The target was a family 2 glycosyltransferase from Hyphomicrobiales, possibly a single domain of the full protein; enzymes of this family transfer sugars from activated donors to acceptor molecules.

Target sequence: MQRRSAFLMPVYNPAHDDLTRTVESLLAQTEVADIVIVDDGSRISISEMLVPHDNIVVLRLDRNQGITAALNRGLEYIVSSGYEFVARMDCGDICARNRIAKQKAYMDGHPDTDLLGAFADIVDERGNHLFFEGTSGGRAAIGRKLQDNAAFKHPTFFFRTSWVRKFGGYSTNYPHAEDYEFMRRVHAQGNIECLEDVLLTYEKSSSSISSKNRSAQLWSRLRVQLKYLELASVPAYVGVARTIVTLLVPAPMWARLSQLYWGRTGQRGLAT

The binder was a nanobody, a single antibody domain that meets its target mainly through three loops, CDR1 to CDR3. Its residues are numbered sequentially along the chain, not by an antibody scheme.

Starting design: EVQLVESGGGLVQAGGSLRLSCVASGITISDNWMAWYRQPPGNERDWVATISDGITFYADSVKGRFTVSRDNAKNTLYLQMNSLEPEDTATYYCWDNNEQIWGQGTLVTVSS

Predicted starting complex, target first:
Amino acid sequence: MQRRSAFLMPVYNPAHDDLTRTVESLLAQTEVADIVIVDDGSRISISEMLVPHDNIVVLRLDRNQGITAALNRGLEYIVSSGYEFVARMDCGDICARNRIAKQKAYMDGHPDTDLLGAFADIVDERGNHLFFEGTSGGRAAIGRKLQDNAAFKHPTFFFRTSWVRKFGGYSTNYPHAEDYEFMRRVHAQGNIECLEDVLLTYEKSSSSISSKNRSAQLWSRLRVQLKYLELASVPAYVGVARTIVTLLVPAPMWARLSQLYWGRTGQRGLAT
Amino acid sequence: EVQLVESGGGLVQAGGSLRLSCVASGITISDNWMAWYRQPPGNERDWVATISDGITFYADSVKGRFTVSRDNAKNTLYLQMNSLEPEDTATYYCWDNNEQIWGQGTLVTVSS
Repeated sequence: MQRRSAFLMPVYNPAHDDLTRTVESLLAQTEVADIVIVDDGSRISISEMLVPHDNIVVLRLDRNQGITAALNRGLEYIVSSGYEFVARMDCGDICARNRIAKQKAYMDGHPDTDLLGAFADIVDERGNHLFFEGTSGGRAAIGRKLQDNAAFKHPTFFFRTSWVRKFGGYSTNYPHAEDYEFMRRVHAQGNIECLEDVLLTYEKSSSSISSKNRSAQLWSRLRVQLKYLELASVPAYVGVARTIVTLLVPAPMWARLSQLYWGRTGQRGLAT
Repeated sequence: EVQLVESGGGLVQAGGSLRLSCVASGITISDNWMAWYRQPPGNERDWVATISDGITFYADSVKGRFTVSRDNAKNTLYLQMNSLEPEDTATYYCWDNNEQIWGQGTLVTVSS
């Protein structure tokens, strides 16, 4: 019988240990899901790095095409293969054993929900807890958060393939903010929610912070904010203003200013 | 300027066929998620078909009768509609995911 859910995990030149730990956590789910890995042209083929498993499908791209292209290739496979749900995942993170069971049960009980996130446990490189990230307070709280930044981590996304059939996959117009645009689109045209369950362990790494991508990400975020601008919303204007200010402040200065200021979740420079 | 322009609509007898075209300008549509929607008179816009990189999906009401396709060289999306029924009467819209834009629509009327 076809499994109802598939993980979608793009990879590019992963560390062997990161890949192994992540895949083990996906195979250990209390409710089984297939694992679709999109190898975005890695130097060492992902198929050569993994022990073969009936639940694992590896889709290899001819060359590195970037995360958005890899995500869409995996979505094309998942949607055309008849799965009901996509569970987004990143290599290097750890999936809670009950993630598929929890998210699927919620979606089965709430047929009008199109995209479901969850809380993530943000840890340092030694595994020590730093903080939890997610959005409590339902659709209204998510809507307010989205005026400024993403409401929950991309690797917690759990969404219906029926949504993708109607409204498409990830847009290639928003480099480094494809997840933010997807969330804004679901919020505008569908229903988005976030579980308070902690279903992912996310390792915060200095290598995930890149001044090289900072300007591109902020520019994409601004374009998404303007595309979905709610004219009567004060948080919308505050969010746009914050992004513009962050764009104008050089990355080294922003790091110093961010260290002087403590905020909740969302966009807080590379200190967050 | 980015535009989608639909054409090929018209009046057709039940059981007949039509081919709709959607020509894109200002963007390249090859590899994009693209779709056809339709708005019956007095009703809301309904999803009809989607294409991404050669993979196609169809609403249950049109499956087996309609075929979406894409000609990358002409930057054009097509909808081949066969075995048309009066319930297929609607304004048909082309949609592009990357720009989130709609065409102006082309009217299809199926007479009994």

The site combined helical target residues, among them Asn72, Glu76, Val79, Arg165 and Arg185, with a loop running from Gly168 to Tyr174. In the starting model, the binder's CDR2 lay near Glu76 and Arg165, while CDR3 reached the loop. Trp33 in CDR1 touched both regions. The structures and the binding outcomes were all computed; no affinity was measured, so every ranking below is a prediction.

The first variant carried three mutations: Trp33Phe in CDR1, Phe57Leu in CDR2 and Asn98His in CDR3. It was predicted to destabilize the complex strongly, and the template stayed unchanged. In the template, Trp33 hydrogen-bonded to target Asn72, Phe57 packed against Val79, Ser80 and Arg165, and Asn98 hydrogen-bonded along Ser171 to Asn173. The variant's pose could not be modelled reliably, so its new contacts are unknown. Loss of polar and aromatic groups may have contributed, but the three effects cannot be separated.

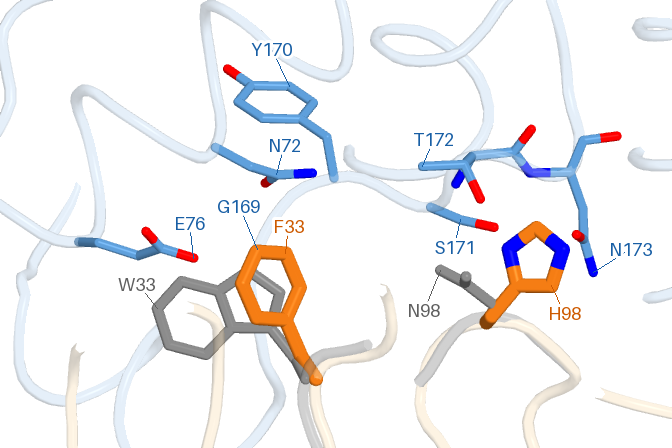
Trp33Phe and Asn98His laid onto the earlier design's pose, with the old side chains gray, the new ones orange and target residues including Asn72, Glu76 and Thr172 blue. Dashes in these pictures mark polar contacts in a single prediction; the description keeps to bonds found in a majority of the models.

Next came Ser52Asp in CDR2 with Asn97Trp in CDR3. This pair made a much poorer predicted binder, and the template was kept. Ser52 had hydrogen-bonded to target Glu76, and the side chain of Asn97 to Arg185 and the backbone of Gly169. No dependable pose emerged for the variant. A plausible inference is that Asp52 brought a second negative charge toward Glu76, while Trp97 was much bulkier than Asn.

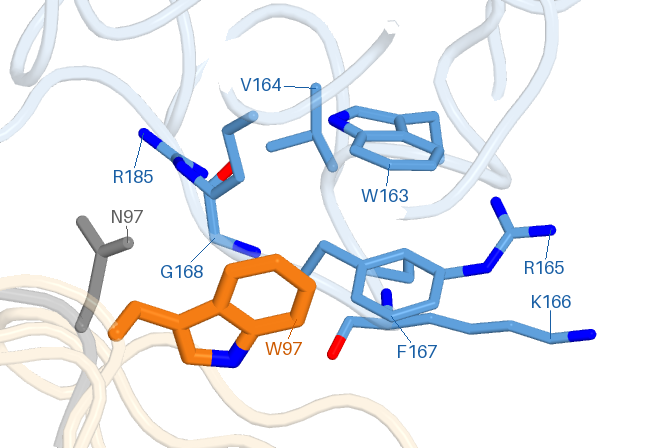
Asn97Trp laid onto the earlier design's pose, near target residues Phe167, Gly168 and Arg185.

Asn98Thr and Glu99Thr changed neighboring CDR3 positions. Together they were predicted to destabilize the complex by a large margin, leaving the template in place. Asn98 had bonded to the loop through both side chain and backbone; Glu99 had bonded to target Asn173 through its side chain and to Lys227 through its backbone. The variant's own contacts could not be resolved. Two shorter side chains perhaps reached the loop less well.

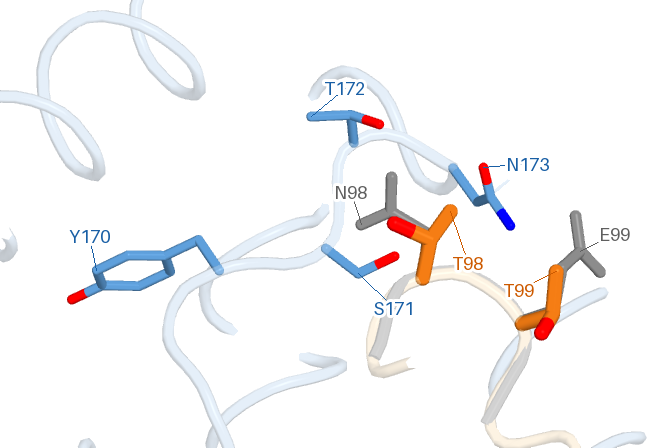
Asn98Thr and Glu99Thr laid onto the earlier design's pose, beside target residues Ser171, Thr172 and Asn173.

Trp33Phe then returned, this time with Asp53Ser in CDR2. The result was again a much poorer predicted binder, and the template did not change. Here the pose was clear. Phe33 still packed against Glu76, Val164, Gly168 and Gly169, and added Leu75, but lost the hydrogen bond to Asn72. Ser53 hydrogen-bonded to Glu76, where Asp53 had placed a like charge, yet Ser52 lost its own bond there. The missing polar group of Trp33 may have mattered, though these contacts do not explain so large a drop.

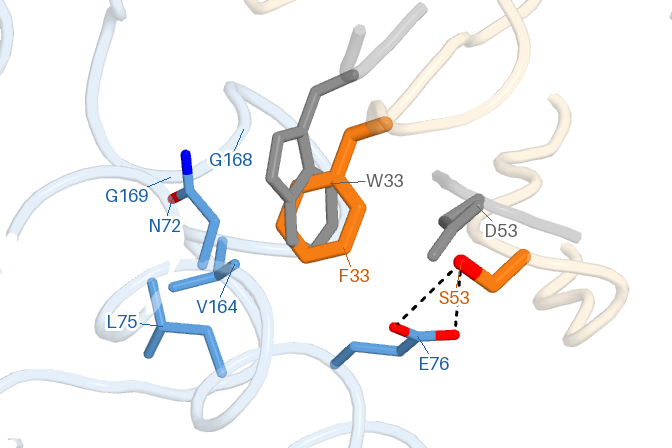
Trp33Phe and Asp53Ser, with target residues Asn72, Leu75, Glu76 and Val164.

Ser52Leu and Phe57Lys altered two CDR2 positions. The pair was a poorer predicted binder, so the template held. The pose shifted: Leu52 packed against target Arg73 and Glu76, and Lys57 formed a salt bridge with Glu76. In exchange, position 57 lost its packing against Val79 and Arg165. One inference is that the new charge pairing did not repay the lost aromatic surface.

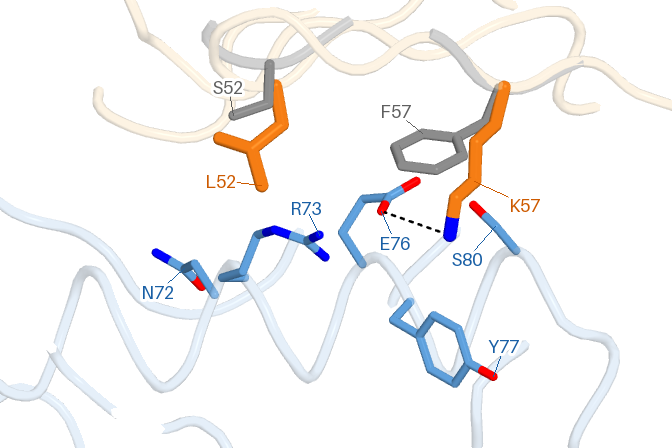
Ser52Leu and Phe57Lys, with the old binder laid onto the new pose and target residues Arg73, Glu76 and Ser80 shown.

The following variant combined Ser52Phe with Asn97Gln. It was a better predicted binder and became the new template. Phe52 gave up Ser52's hydrogen bond to Glu76 but packed against both Asn72 and Glu76. Gln97 packed against Ser171 and Arg185, without Asn97's hydrogen bonds to Arg185 and the Gly169 backbone. Broader packing by Phe52 may have outweighed the lost polar contacts, though the two mutations were not tested apart.

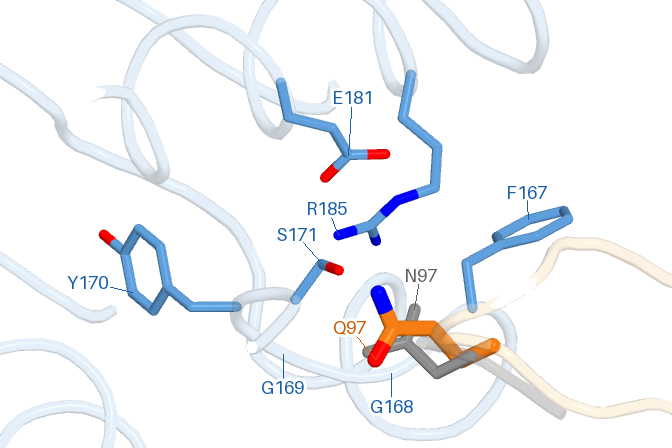
Asn97Gln, with target residues Gly168, Gly169, Ser171 and Arg185.

On this template, Thr50Glu, Asp53Arg and Gln97Asn were introduced together. The variant was predicted to destabilize the complex severely and was set aside. The side chain of Thr50 had hydrogen-bonded to the backbone of target Arg165, and Gln97 had packed against Ser171 and Arg185. No trustworthy pose showed what replaced them. Arg53 might have been expected to suit Glu76 by charge; any such benefit did not rescue the combination. The larger, charged Glu50 may have fitted poorly.

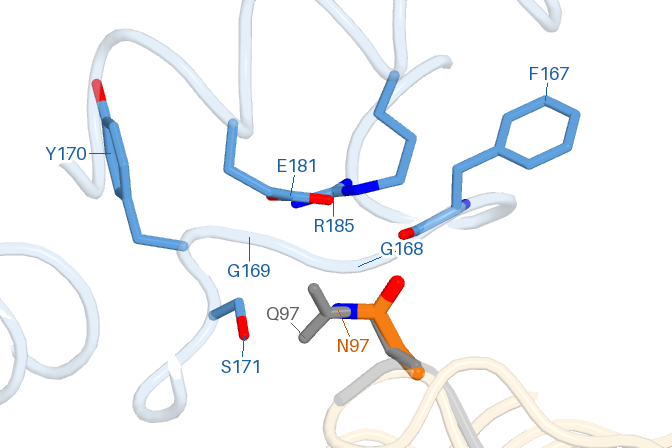
Gln97Asn laid onto the earlier design's pose, near target residues Gly169, Ser171 and Arg185.

Phe52Val and Glu99Arg came next, and made a poorer predicted binder; the template survived. Val52 packed against Glu76 and Ser80 but no longer against Asn72. Arg99 held no steady contact, losing the bonds to Asn173 and Lys227, and Trp33 lost its bond to Asn72. Repulsion between Arg99 and the target's Lys227 is a reasonable inference.

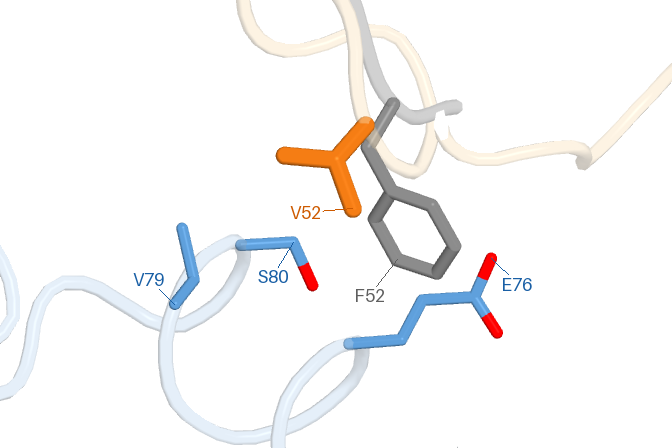
Phe52Val, with the old binder laid onto the new pose and target residues Glu76, Val79 and Ser80 shown.

Thr50Glu appeared again, now with Phe52Asn. A much poorer predicted binder resulted, and the template stayed. At stake were Thr50's bond to the Arg165 backbone and Phe52's packing against Asn72 and Glu76. The model gave no reliable replacement contacts. Asn52 offered less surface for packing, which may be part of the reason.

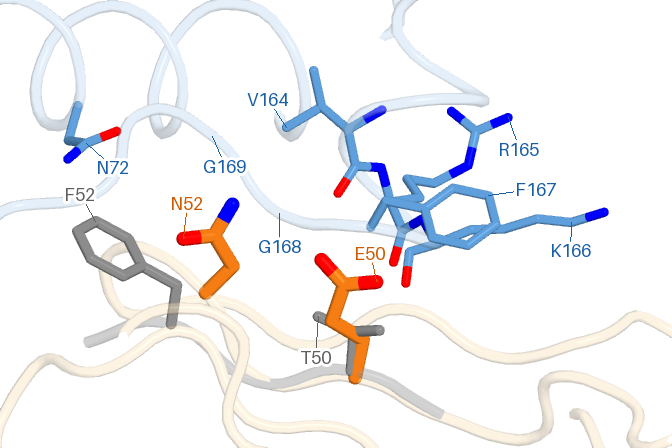
Thr50Glu and Phe52Asn laid onto the earlier design's pose, around target residues Asn72, Arg165 and Lys166.

A triple variant followed: Thr50Asp, Phe52Ala and Gln97Trp. It too was predicted to destabilize the complex greatly, so nothing was carried forward. The same CDR2 contacts were at risk, along with Gln97's packing against Ser171 and Arg185, and again the pose was unreliable. Ala52 removed most of an aromatic side chain while Trp97 added bulk; either could have contributed.

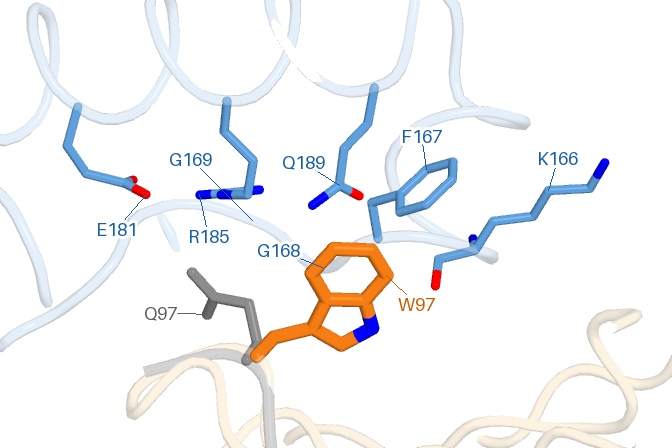
Gln97Trp laid onto the earlier design's pose, near target residues Phe167, Gly168 and Arg185.

Ile55Ser was tested alone in CDR2. It was a better predicted binder and became the template. Ile55 had only packed against target Glu76; Ser55 kept that packing and hydrogen-bonded to Glu76 through both side chain and backbone. With no companion mutation, the gain belonged to this change, probably because a small polar residue suited the acidic Glu76 better than a greasy one.

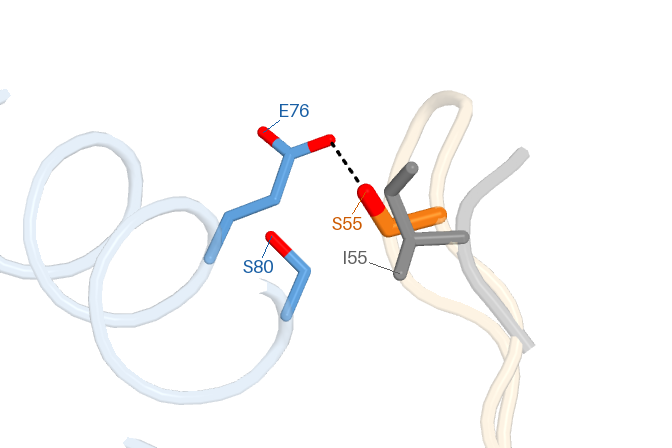
Ile55Ser, with target residues Glu76 and Ser80.

Glu99Asp, also tested alone, left predicted binding essentially unchanged, and the template kept Glu99. Asp99 retained the side-chain bond to Asn173 and the backbone bond to Lys227. Keeping the acidic group probably explains the near equality.

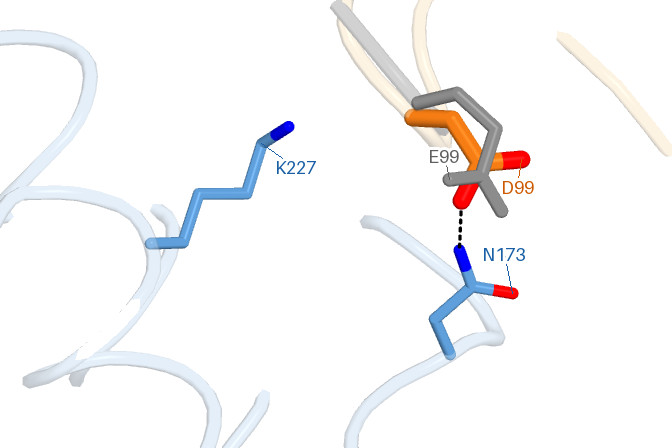
Glu99Asp, with target residues Asn173 and Lys227.

Gly54Ser, Phe57Trp and Gln97Ile were then combined. The variant was predicted to stabilize the complex relative to the template, and replaced it. Ile97 packed against Gly168, Gly169, Tyr170, Ser171 and Arg185, a wider set than Gln97 had reached. Trp57 kept Val79 and Arg165 but lost Ser80, while residue 54 made little contact before or after. Unchanged Gln100 gained bonds to Glu181 and Tyr228. Ile97's broader packing is a likely contributor, but not an isolated one.

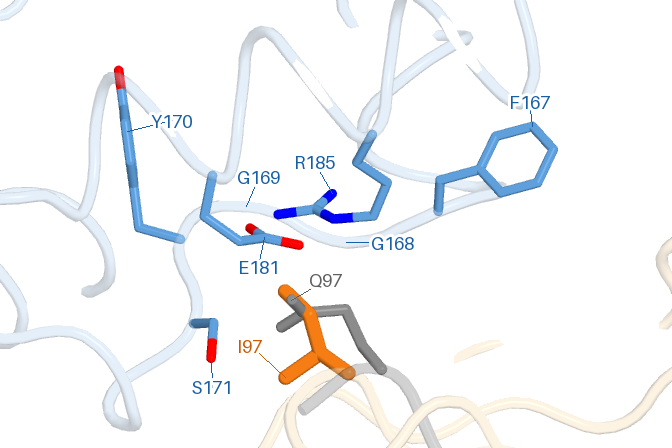
Gln97Ile, with target residues Gly168, Gly169, Tyr170, Ser171 and Arg185.

Thr50Ile, Asp53Gln and Asn98Asp were made on that design. They gave a much poorer predicted binder, and the template remained. Ile50 packed against Arg165 but could not hydrogen-bond to its backbone through its side chain. Gln53 touched the target only slightly. Asp98 kept several loop bonds but lost the one to the Thr172 side chain, and Ile97 lost Gly169, Tyr170 and Ser171. The lost polar contacts and loop packing may together account for the drop.

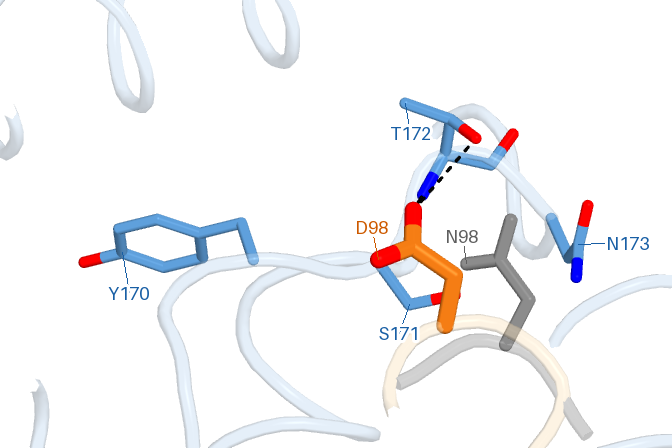
Asn98Asp, with target residues Tyr170, Ser171, Thr172 and Asn173.

The best design overall was therefore the one carrying Ser52Phe, Gly54Ser, Ile55Ser, Phe57Trp and Asn97Ile, a far better predicted binder than the starting design.

Final design: EVQLVESGGGLVQAGGSLRLSCVASGITISDNWMAWYRQPPGNERDWVATIFDSSTWYADSVKGRFTVSRDNAKNTLYLQMNSLEPEDTATYYCWDINEQIWGQGTLVTVSS

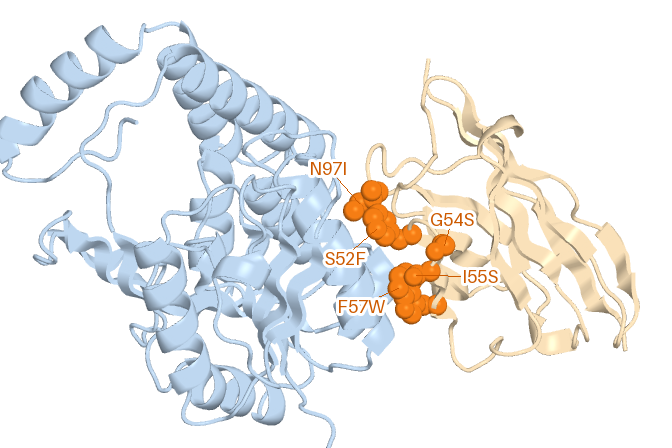
The whole final complex, with the target pale blue, the binder pale orange and the side chains that differ from the start shown as orange spheres.

The predictions favored a binder that combined aromatic packing on the target's helices with precise polar contacts to its loop. Trp33 served both, and Phe there accompanied large losses twice. At position 52, Phe was favored; Leu, Val, Ala, Asn and Asp all appeared in poorer variants, always with companions. Position 57 favored a large aromatic residue over Leu or Lys, with the same caution. Ser55, beside Glu76, was the clearest single gain. Thr50 was best left alone: Glu, Asp and Ile each came with large losses, though never singly. Asp53 was also best kept, despite its like charge near Glu76, for reasons the contacts did not reveal. In CDR3, Ile97 suited the loop, whereas Trp97 twice accompanied large losses. Asn98 was favored over His, Thr and Asp, again only in combinations. Position 99 needed an acid, Glu or Asp serving equally, while Thr and Arg appeared in poorer variants. Tyr37, Trp47, Trp95 and Gln100 also touched the target but were never varied, so their importance remained untested.